# A nanobody against a Vibrio DUF2623 family protein

The target was a DUF2623 family protein from Vibrio, possibly a single domain of it: MDDAQFELGKKDGYSAGTLVSGLAMSEKPQSYAVGYIAGYASYVASMEHGIKRAAYESGKLAFRYRVPRDIIKAIVLDDILKTTDNATYEWFENGVEAELEDFDKD

The starting nanobody, numbered sequentially along its chain, was: QVQLQESGGGLVQPGGSLRLSCAASGLISSINIMSWYRQAPGKERELVATTTSIRGSTQYADSVKGRFTISRDNAKNTVSLQMNSLKPEDTAVYYCNLDAKIGYSFPEYWGQGTQVTVSS

Computed backbone of the complex, before any changes:
């Protein structure tokens, strides 16, 4: 993990007004993309219904940015959200599948 | 307002089978998780089986794997639990759970429960 790229991504993801496209993110190191998802998830988690919403959105972005699900589960669900709730992990997977379905309709 | 109604509980001998059903009424999001939980007297409520609306994936508690099967009918917003090879330790009140996504809200709904008793 490139810590500098992760922290830059996290700062950018936390303050994102409009989420970066999958194409634009493909030009970034994976560490940046992981950080970006982590930062965005941290922001969303601070909002109402935030834990489940952050898990759902993290799943969508894991697919969109082609980041391995296990990496995002460990960093976002386990470390940032600190979830032990089965429903939260299932919302992550729902996010992945929802984004996959949107992609397939193209 | 979403409401959940369980049915199919009852008294059965060890080794027997029961099929539980849970019907959801009201406005139900297309993205949801439906689950069965159970609570035996003096114990905490535990997850038995879960299924998702999008991918249809299922998960089971270790104690029921191979014996119970969860299935869903998205057209009717109904989830069922086929319980085979029932044991006395399966005796509990079984609850239907709907974990939904409505816009940015993730509301959770519970049924009233249905009693399953496995006894000689």
């Amino acid at each position: 993990m490139d810590d500098a790229q992760f922290e830059l991504g996290k700062k950018d993801g936390y303050s994102a007004g409009t989420l970066v496209s999958g194409l634009a993110m493909s030009e970034k190191p994976q560490s940046y993309a992981v950080g970006y998802i982590a930062g965005y998830a941290s922001y969303v988690a601070s909002m109402e219904h935030g834990i489940k919403r952050a898990a759902y959105e993290s799943g969508k972005l894991a697919f969109r940015y082609r980041v391995p699900r296990d990496i995002i589960k460990a960093i976002v669900l386990d470390d940032i959200l600190k979830t032990t709730d089965n429903a939260t992990y299932e919302w992550f997977e729902n996010g992945v599948e929802a984004e996959l379905e949107d992609f397939d309709k193209d | 307002q979403v409401q959940l109604q369980e049915s199919g509980g009852g008294l059965v001998q060890p080794g027997g089978s029961l099929r539980l059903s849970c019907a959801a009424s009201g406005l139900i999001s297309s993205i949801n998780i439906m689950s069965w939980y159970r609570q035996a007297p003096g114990k905490e409520r535990e997850l038995v089986a879960t299924t998702t609306s999008i991918r249809g994936s299922t998960q089971y508690a270790d104690s029921v794997k191979g014996r119970f099967t969860i299935s869903r009918d998205n057209a009717k917003n109904t989830v069922s639990l086929q319980m085979n090879s029932l044991k006395p330790e399966d005796t509990a009140v079984y609850y239907c759970n709907l974990d939904a996504k409505i816009g940015y809200s993730f509301p959770e709904y519970w049924g009233q429960g249905t009693q399953v008793t496995v006894s000689s």

All structures and binding outcomes described here were computed, and none was measured.

## Step 1: A100L

The mutation A100L, in the binder's CDR3, left predicted binding about the same. Leucine offers more hydrophobic surface than alanine, but neither version could be placed reliably on the target, so there were no contacts to compare. The starting design remained the parent, the best design so far and the basis of the next step.

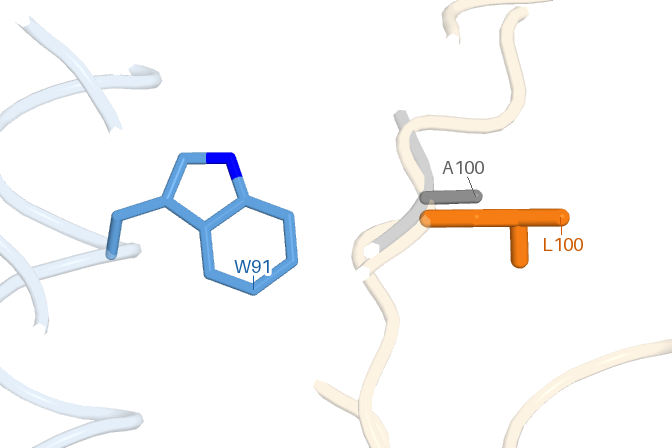
Binder mutation A100L is shown with target W91, with the old side chain in gray, the new one in orange and the target in blue. Here and below, any dashes link polar atoms that lie close in one sampled model; a bond that most other predictions lack is treated as absent in the text.

## Step 2: T52N

With T52N in CDR2, predicted affinity rose sharply. Where the parent had lacked a credible binding mode, the variant settled against the target, and the new asparagine formed hydrogen bonds to target E90 and N94, about one turn apart on a helix. An amide reaches farther than threonine's hydroxyl and can both donate and accept hydrogen bonds, which probably let it bridge these residues and anchor the loop. This variant became the parent.

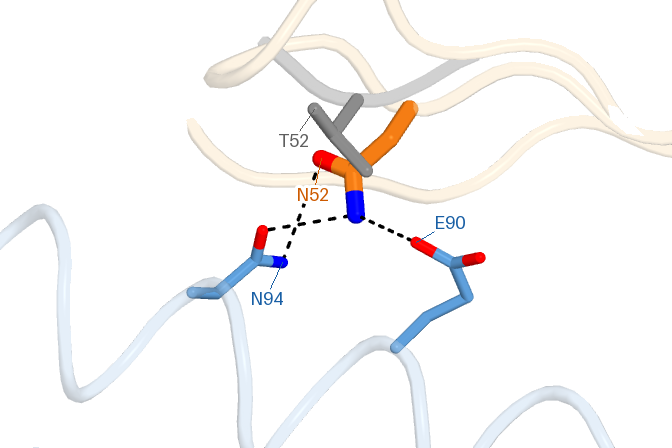
Binder mutation T52N is shown with target E90 and N94.

## Step 3: T50I

T50I, also in CDR2, gave a poorer predicted binder. Threonine had only grazed target N86, whereas isoleucine rested against target A87 and E90. Binder I31 gained contact with target Y56 and N94, while binder D99 drew away from target D85 and A87. Binder N52 still touched target N94 but lost its hydrogen bond to it, suggesting that the added bulk disturbed a polar anchor worth more than the new packing. T50 was retained.

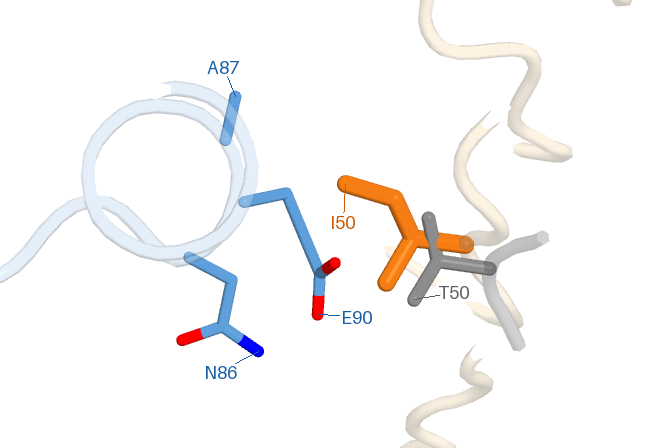
Binder mutation T50I is shown with target N86, A87 and E90.

## Step 4: E108D

The predicted effect of E108D in CDR3 was negative. The mutation shortened the side chain without changing its charge, and both acids made only marginal contact with target K52. Elsewhere, binder R55 lost its salt bridge to target E90, and binder D99 moved away from target D85 and A87. The interface may have shifted slightly, but the local contacts did not explain the decline. The parent was kept.

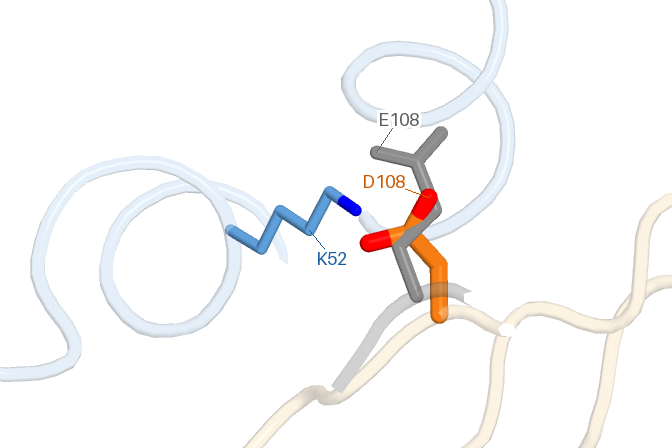
Binder mutation E108D is shown with target K52.

## Step 5: D99P

D99P in CDR3 was predicted to weaken binding severely. The aspartate had nestled among target K52, A87 and W91, forming a salt bridge with the lysine and a hydrogen bond with the tryptophan, although it also lay near the like-charged target D85. With proline, no dependable complex emerged. Proline cannot make those polar interactions and restricts the backbone, so it may also have distorted the base of the loop. It was discarded.

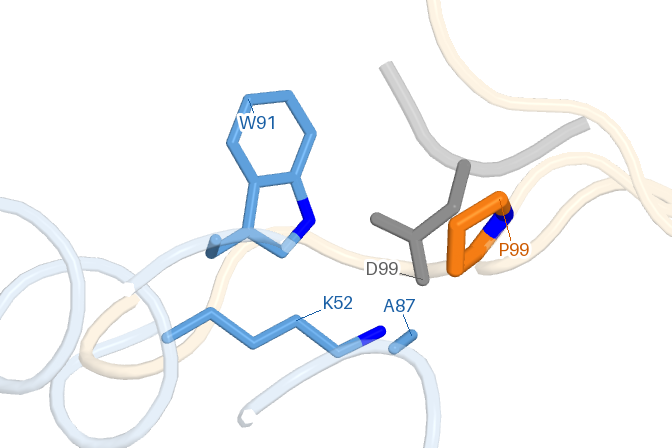
Binder mutation D99P, laid onto the parent's pose, is shown with target K52, A87 and W91.

## Step 6: Q59N

Predicted affinity was essentially unchanged by Q59N in CDR2. Glutamine had formed a hydrogen bond with target E90, while the shorter asparagine made no lasting contact with the target. Binder I33 also lost touch with target A87. The bond from position 59 therefore seemed dispensable, perhaps because E90 had other partners. The parent stayed as it was.

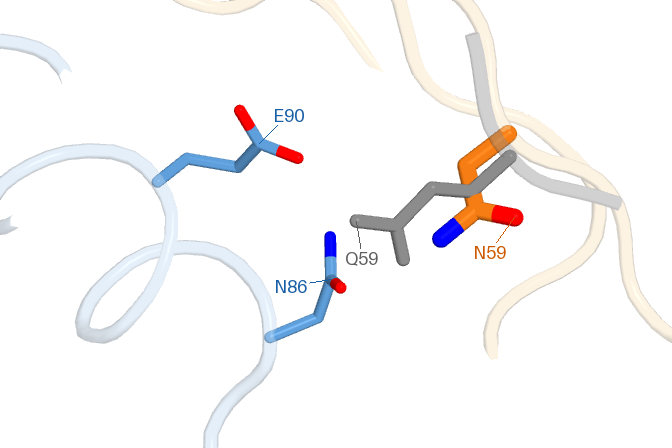
Binder mutation Q59N is shown with target N86 and E90.

## Step 7: I33Y

I33Y in CDR1 lowered predicted affinity. Isoleucine had fitted against target A87, E90 and W91, but tyrosine kept only the contact with A87. Binder N32 gained a hydrogen bond to the backbone of target A87 and a contact with W91. In exchange, binder I31 left target W91, binder L47 left target N86, and binder N52 lost its hydrogen bond to target N94. The ring was probably too large for this spot and displaced its neighbors. I33 was retained.

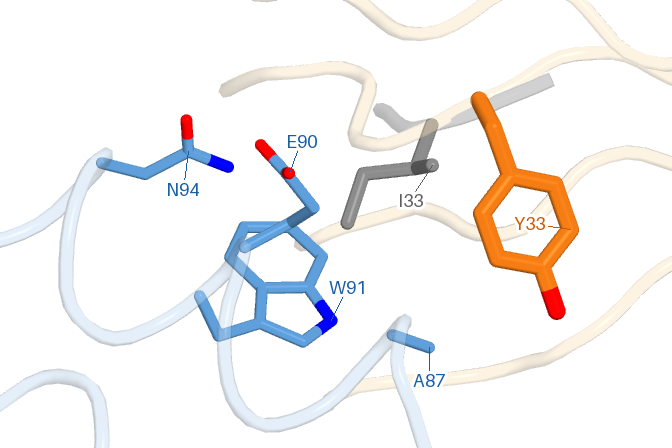
Binder mutation I33Y is shown with target A87, E90, W91 and N94.

## Step 8: I54T+R55L+K101Y+Y104N

Together, I54T+R55L+K101Y+Y104N had a neutral predicted effect. In CDR2, threonine preserved the contacts of I54 with target N94 and E97. Leucine kept the contact of R55 with target E93, but lost the contact with E97 and the salt bridge to E90.

In CDR3, tyrosine lay against target Y56 and W91 as K101 had done. Asparagine replaced the packing of Y104 against target R53 with hydrogen bonds, including one involving backbone. Binder F106 also reached target H49, while binder I33 and D99 lost contact with target A87. Gains and losses may have canceled, though their separate effects were unknown. None of these mutations was carried forward.

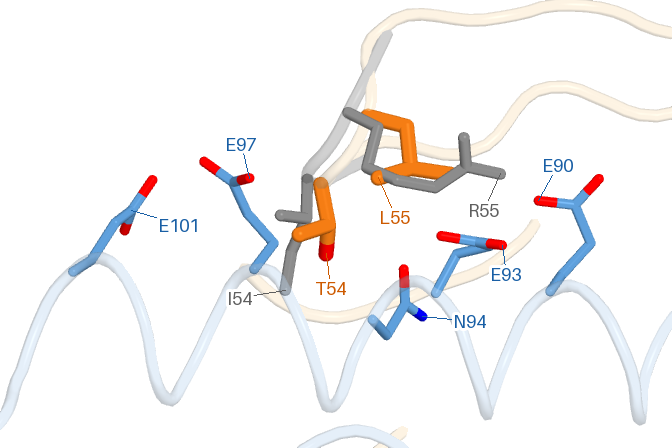
Binder mutations R55L and I54T are shown with target E90, E93, N94, E97 and E101.

## Step 9: I31P+S57D+D99E+F106K

The combination I31P+S57D+D99E+F106K was a much poorer predicted binder. It had no well-defined placement on the target. In the parent, I31 in CDR1 had touched target W91, and S57 in CDR2 had skimmed target E90. In CDR3, D99 had made polar bonds to target K52 and W91, and F106 had lain against target K52, R53, Y56 and W91.

Each change carried a plausible cost. Proline constrained a loop, aspartate brought negative charge toward target E90, glutamate lengthened a closely surrounded side chain, and lysine put a positive charge in place of a ring beside basic target residues. No single mutation could be blamed, and the set was dropped.

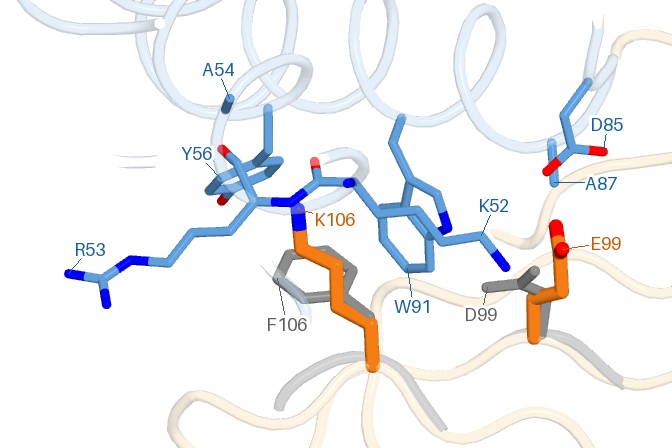
Binder mutations F106K and D99E, laid onto the parent's pose, are shown with target residues including K52, R53, Y56, D85 and W91.

## Step 10: D99S

D99S was predicted to strengthen binding. Serine kept the hydrogen bond to target W91 while giving up the salt bridge to target K52 and the surrounding packing. It also removed this position's negative charge from the vicinity of target D85, although binder E108 now approached that residue. Binder R55 lost contact with target E97. A small, neutral side chain may have supplied the useful hydrogen bond with less crowding or repulsion in this setting. The variant, carrying T52N+D99S, became the parent.

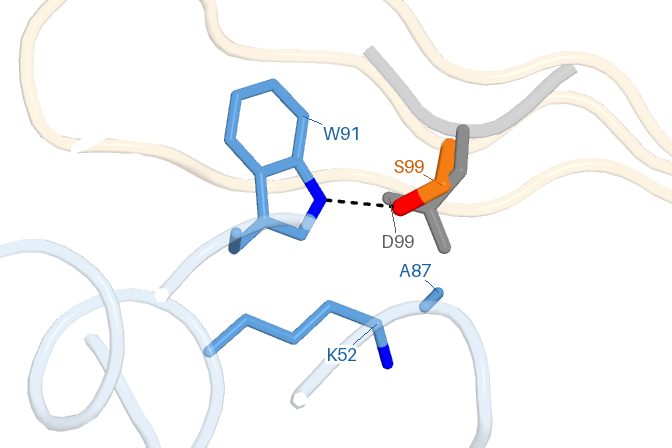
Binder mutation D99S is shown with target K52, A87 and W91.

## Step 11: I54N+R55H+A100I+Y104D

Predicted affinity rose with I54N+R55H+A100I+Y104D. In CDR2, asparagine turned the packing of I54 against target N94 into a hydrogen bond and stayed in contact with target E97. Histidine exchanged the salt bridge of R55 to target E90, and its contact with E93, for packing and a hydrogen bond with E97.

In CDR3, isoleucine brushed target W91 as lightly as alanine had. Aspartate kept the contact of Y104 with target R53 and added a salt bridge. A better polar match to the target was a plausible cause, but the gain could be credited only to the group. All four mutations passed into the new parent.

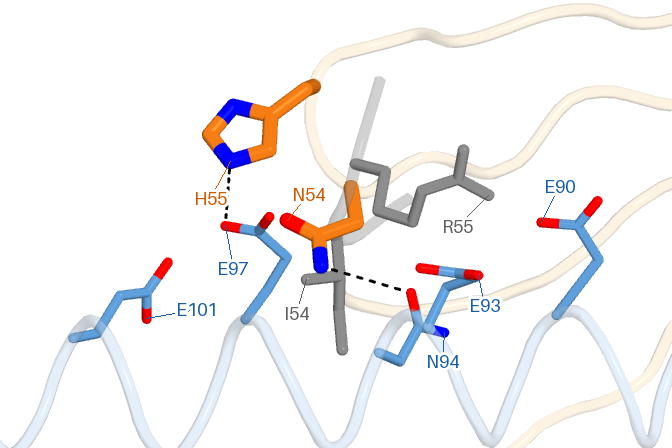
Binder mutations I54N and R55H are shown with target E90, E93, N94, E97 and E101.

## Step 12: E108D

On this parent, E108D made little difference to predicted binding. Binder E108 now formed a salt bridge with target K52, and aspartate preserved it. The flexible lysine could presumably meet an acid of either length here. The contrast with step 4 showed that a mutation's predicted effect could depend on the rest of the design. E108 was kept.

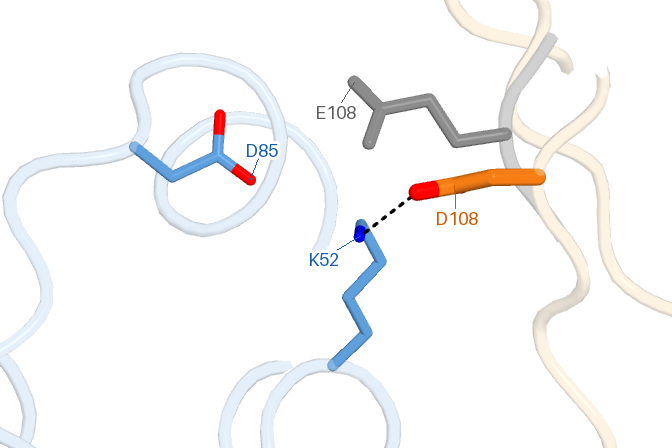
Binder mutation E108D is shown with target K52 and D85.

## Step 13: N54T

N54T in CDR2 gave a predicted binder on a par with the parent. Threonine reproduced both the hydrogen bond to target N94 and the contact with target E97, its hydroxyl apparently standing in for the amide. The parent was unchanged.

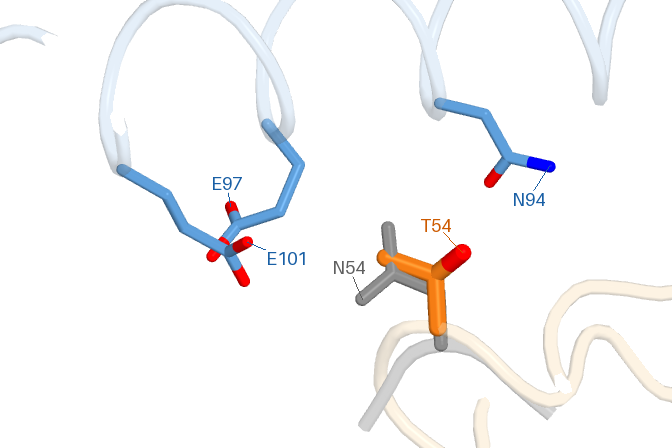
Binder mutation N54T is shown with target N94, E97 and E101.

## Step 14: N54H

With N54H, predicted affinity held steady. Histidine remained against target E97 but formed its hydrogen bond with target E101 instead of N94. The position evidently had room for a ring, and the change of partner brought no clear advantage. N54 stayed.

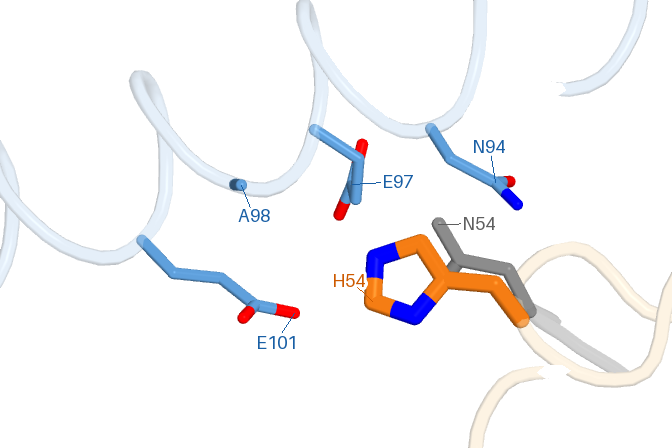
Binder mutation N54H is shown with target N94, E97, A98 and E101.

## Step 15: N54L

N54L neither strengthened nor weakened predicted binding appreciably. Leucine leaned on target N94 and E97 without asparagine's hydrogen bond. Since a nonpolar side chain served as well as the polar ones, that bond was probably not essential and was unlikely to explain the gain in step 11 by itself. The mutation was not adopted.

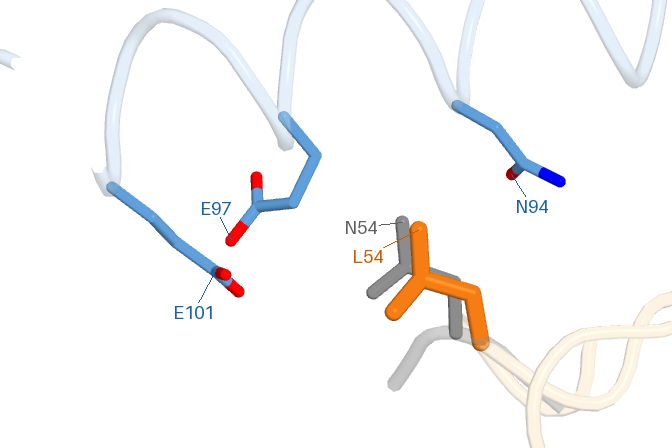
Binder mutation N54L is shown with target N94, E97 and E101.

## Step 16: S99F

The predicted effect of S99F in CDR3 was strongly negative. Phenylalanine pressed against target K52, A87 and W91, but lacked serine's hydrogen bond to W91. Touching more of the target did not compensate, probably because a bulky nonpolar ring fitted badly in a confined, partly charged site. S99 was retained.

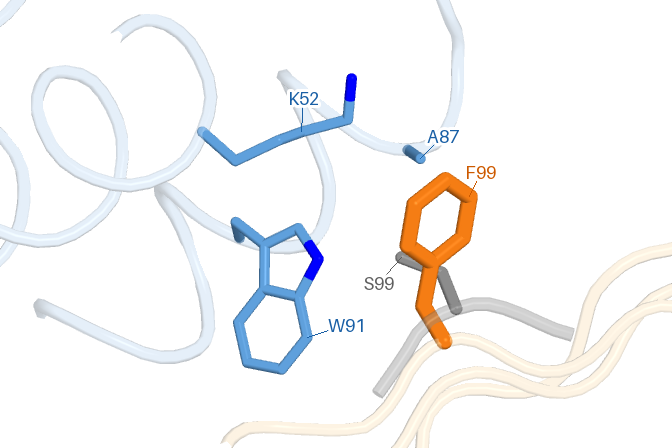
Binder mutation S99F is shown with target K52, A87 and W91.

## Step 17: S99D

The reversion S99D left predicted affinity about level. Aspartate traded serine's hydrogen bond to target W91 for a salt bridge with target K52 and packing against A87 and W91. Unlike the earlier aspartate, it showed no close approach to target D85, which might explain why serine's advantage in step 10 did not recur. Either small polar residue appeared to suit this background, and the parent kept serine.

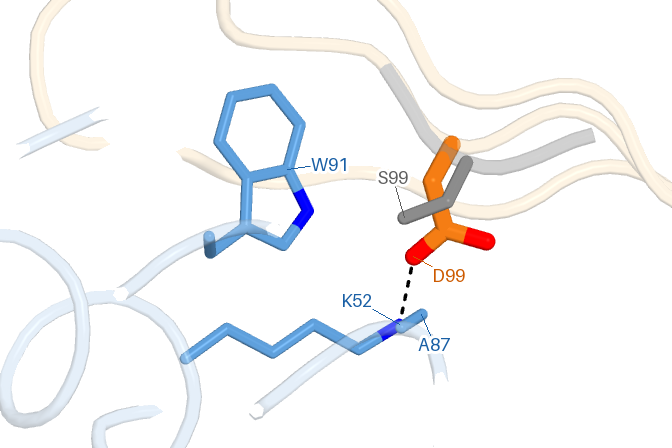
Binder mutation S99D is shown with target K52, A87 and W91.

## Step 18: F106H

F106H in CDR3 was predicted to weaken binding. Histidine touched the same target residues as phenylalanine, namely K52, R53, Y56 and W91, and binder T50 gained contact with target N86. The contacts alone did not account for the loss. A smaller, more polar ring was probably a poorer match for the target's aromatic rings and the aliphatic stems of its basic side chains. F106 was kept.

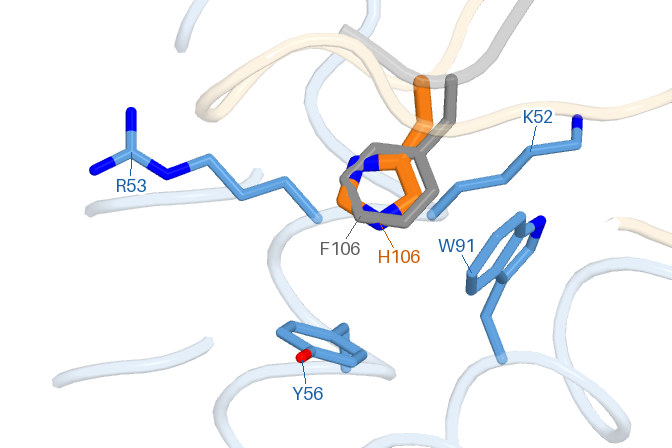
Binder mutation F106H is shown with target K52, R53, Y56 and W91.

## The final design

The best design overall came from step 11 and carried T52N+I54N+R55H+D99S+A100I+Y104D. It was a far better predicted binder than the starting nanobody, although its interface was modeled with only moderate confidence.

Its sequence was: QVQLQESGGGLVQPGGSLRLSCAASGLISSINIMSWYRQAPGKERELVATTNSNHGSTQYADSVKGRFTISRDNAKNTVSLQMNSLKPEDTAVYYCNLSIKIGDSFPEYWGQGTQVTVSS

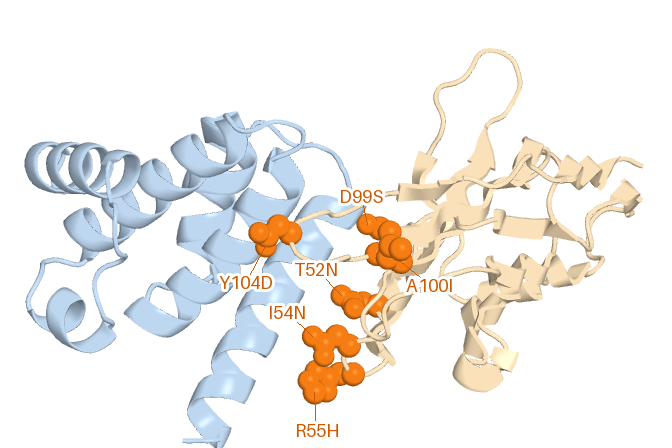
The whole final complex is shown with the target in pale blue, the binder in pale orange and the side chains that differ from the start as orange spheres.

## What this target wants from a binder

The predictions favored polar partners for the target helix bearing E90, N94 and E97. The clearest case was asparagine at binder position 52, bridging E90 and N94. Binder H55 and Q59 added hydrogen bonds, although the one from Q59 seemed dispensable, and position 54 accepted asparagine, threonine, histidine or leucine.

Around target W91, the favored design placed binder I31, I33, K101 and F106, with the last two also covering target Y56 and framework L47 touching target N86 nearby. Isoleucine was preferred to tyrosine at binder position 33, and phenylalanine to histidine at 106. Position 99 called for a small polar side chain, with serine matching or beating aspartate. Acids at binder positions 104 and 108 complemented target R53 and K52, though neither salt bridge had its contribution isolated.

The predictions argued against proline or a bulky aromatic residue at binder position 99, and against the larger side chains tried at 33 and 50. Both of those enlargements made new contacts but cost the hydrogen bond between binder N52 and target N94, so added packing was best avoided wherever it disturbed that anchor.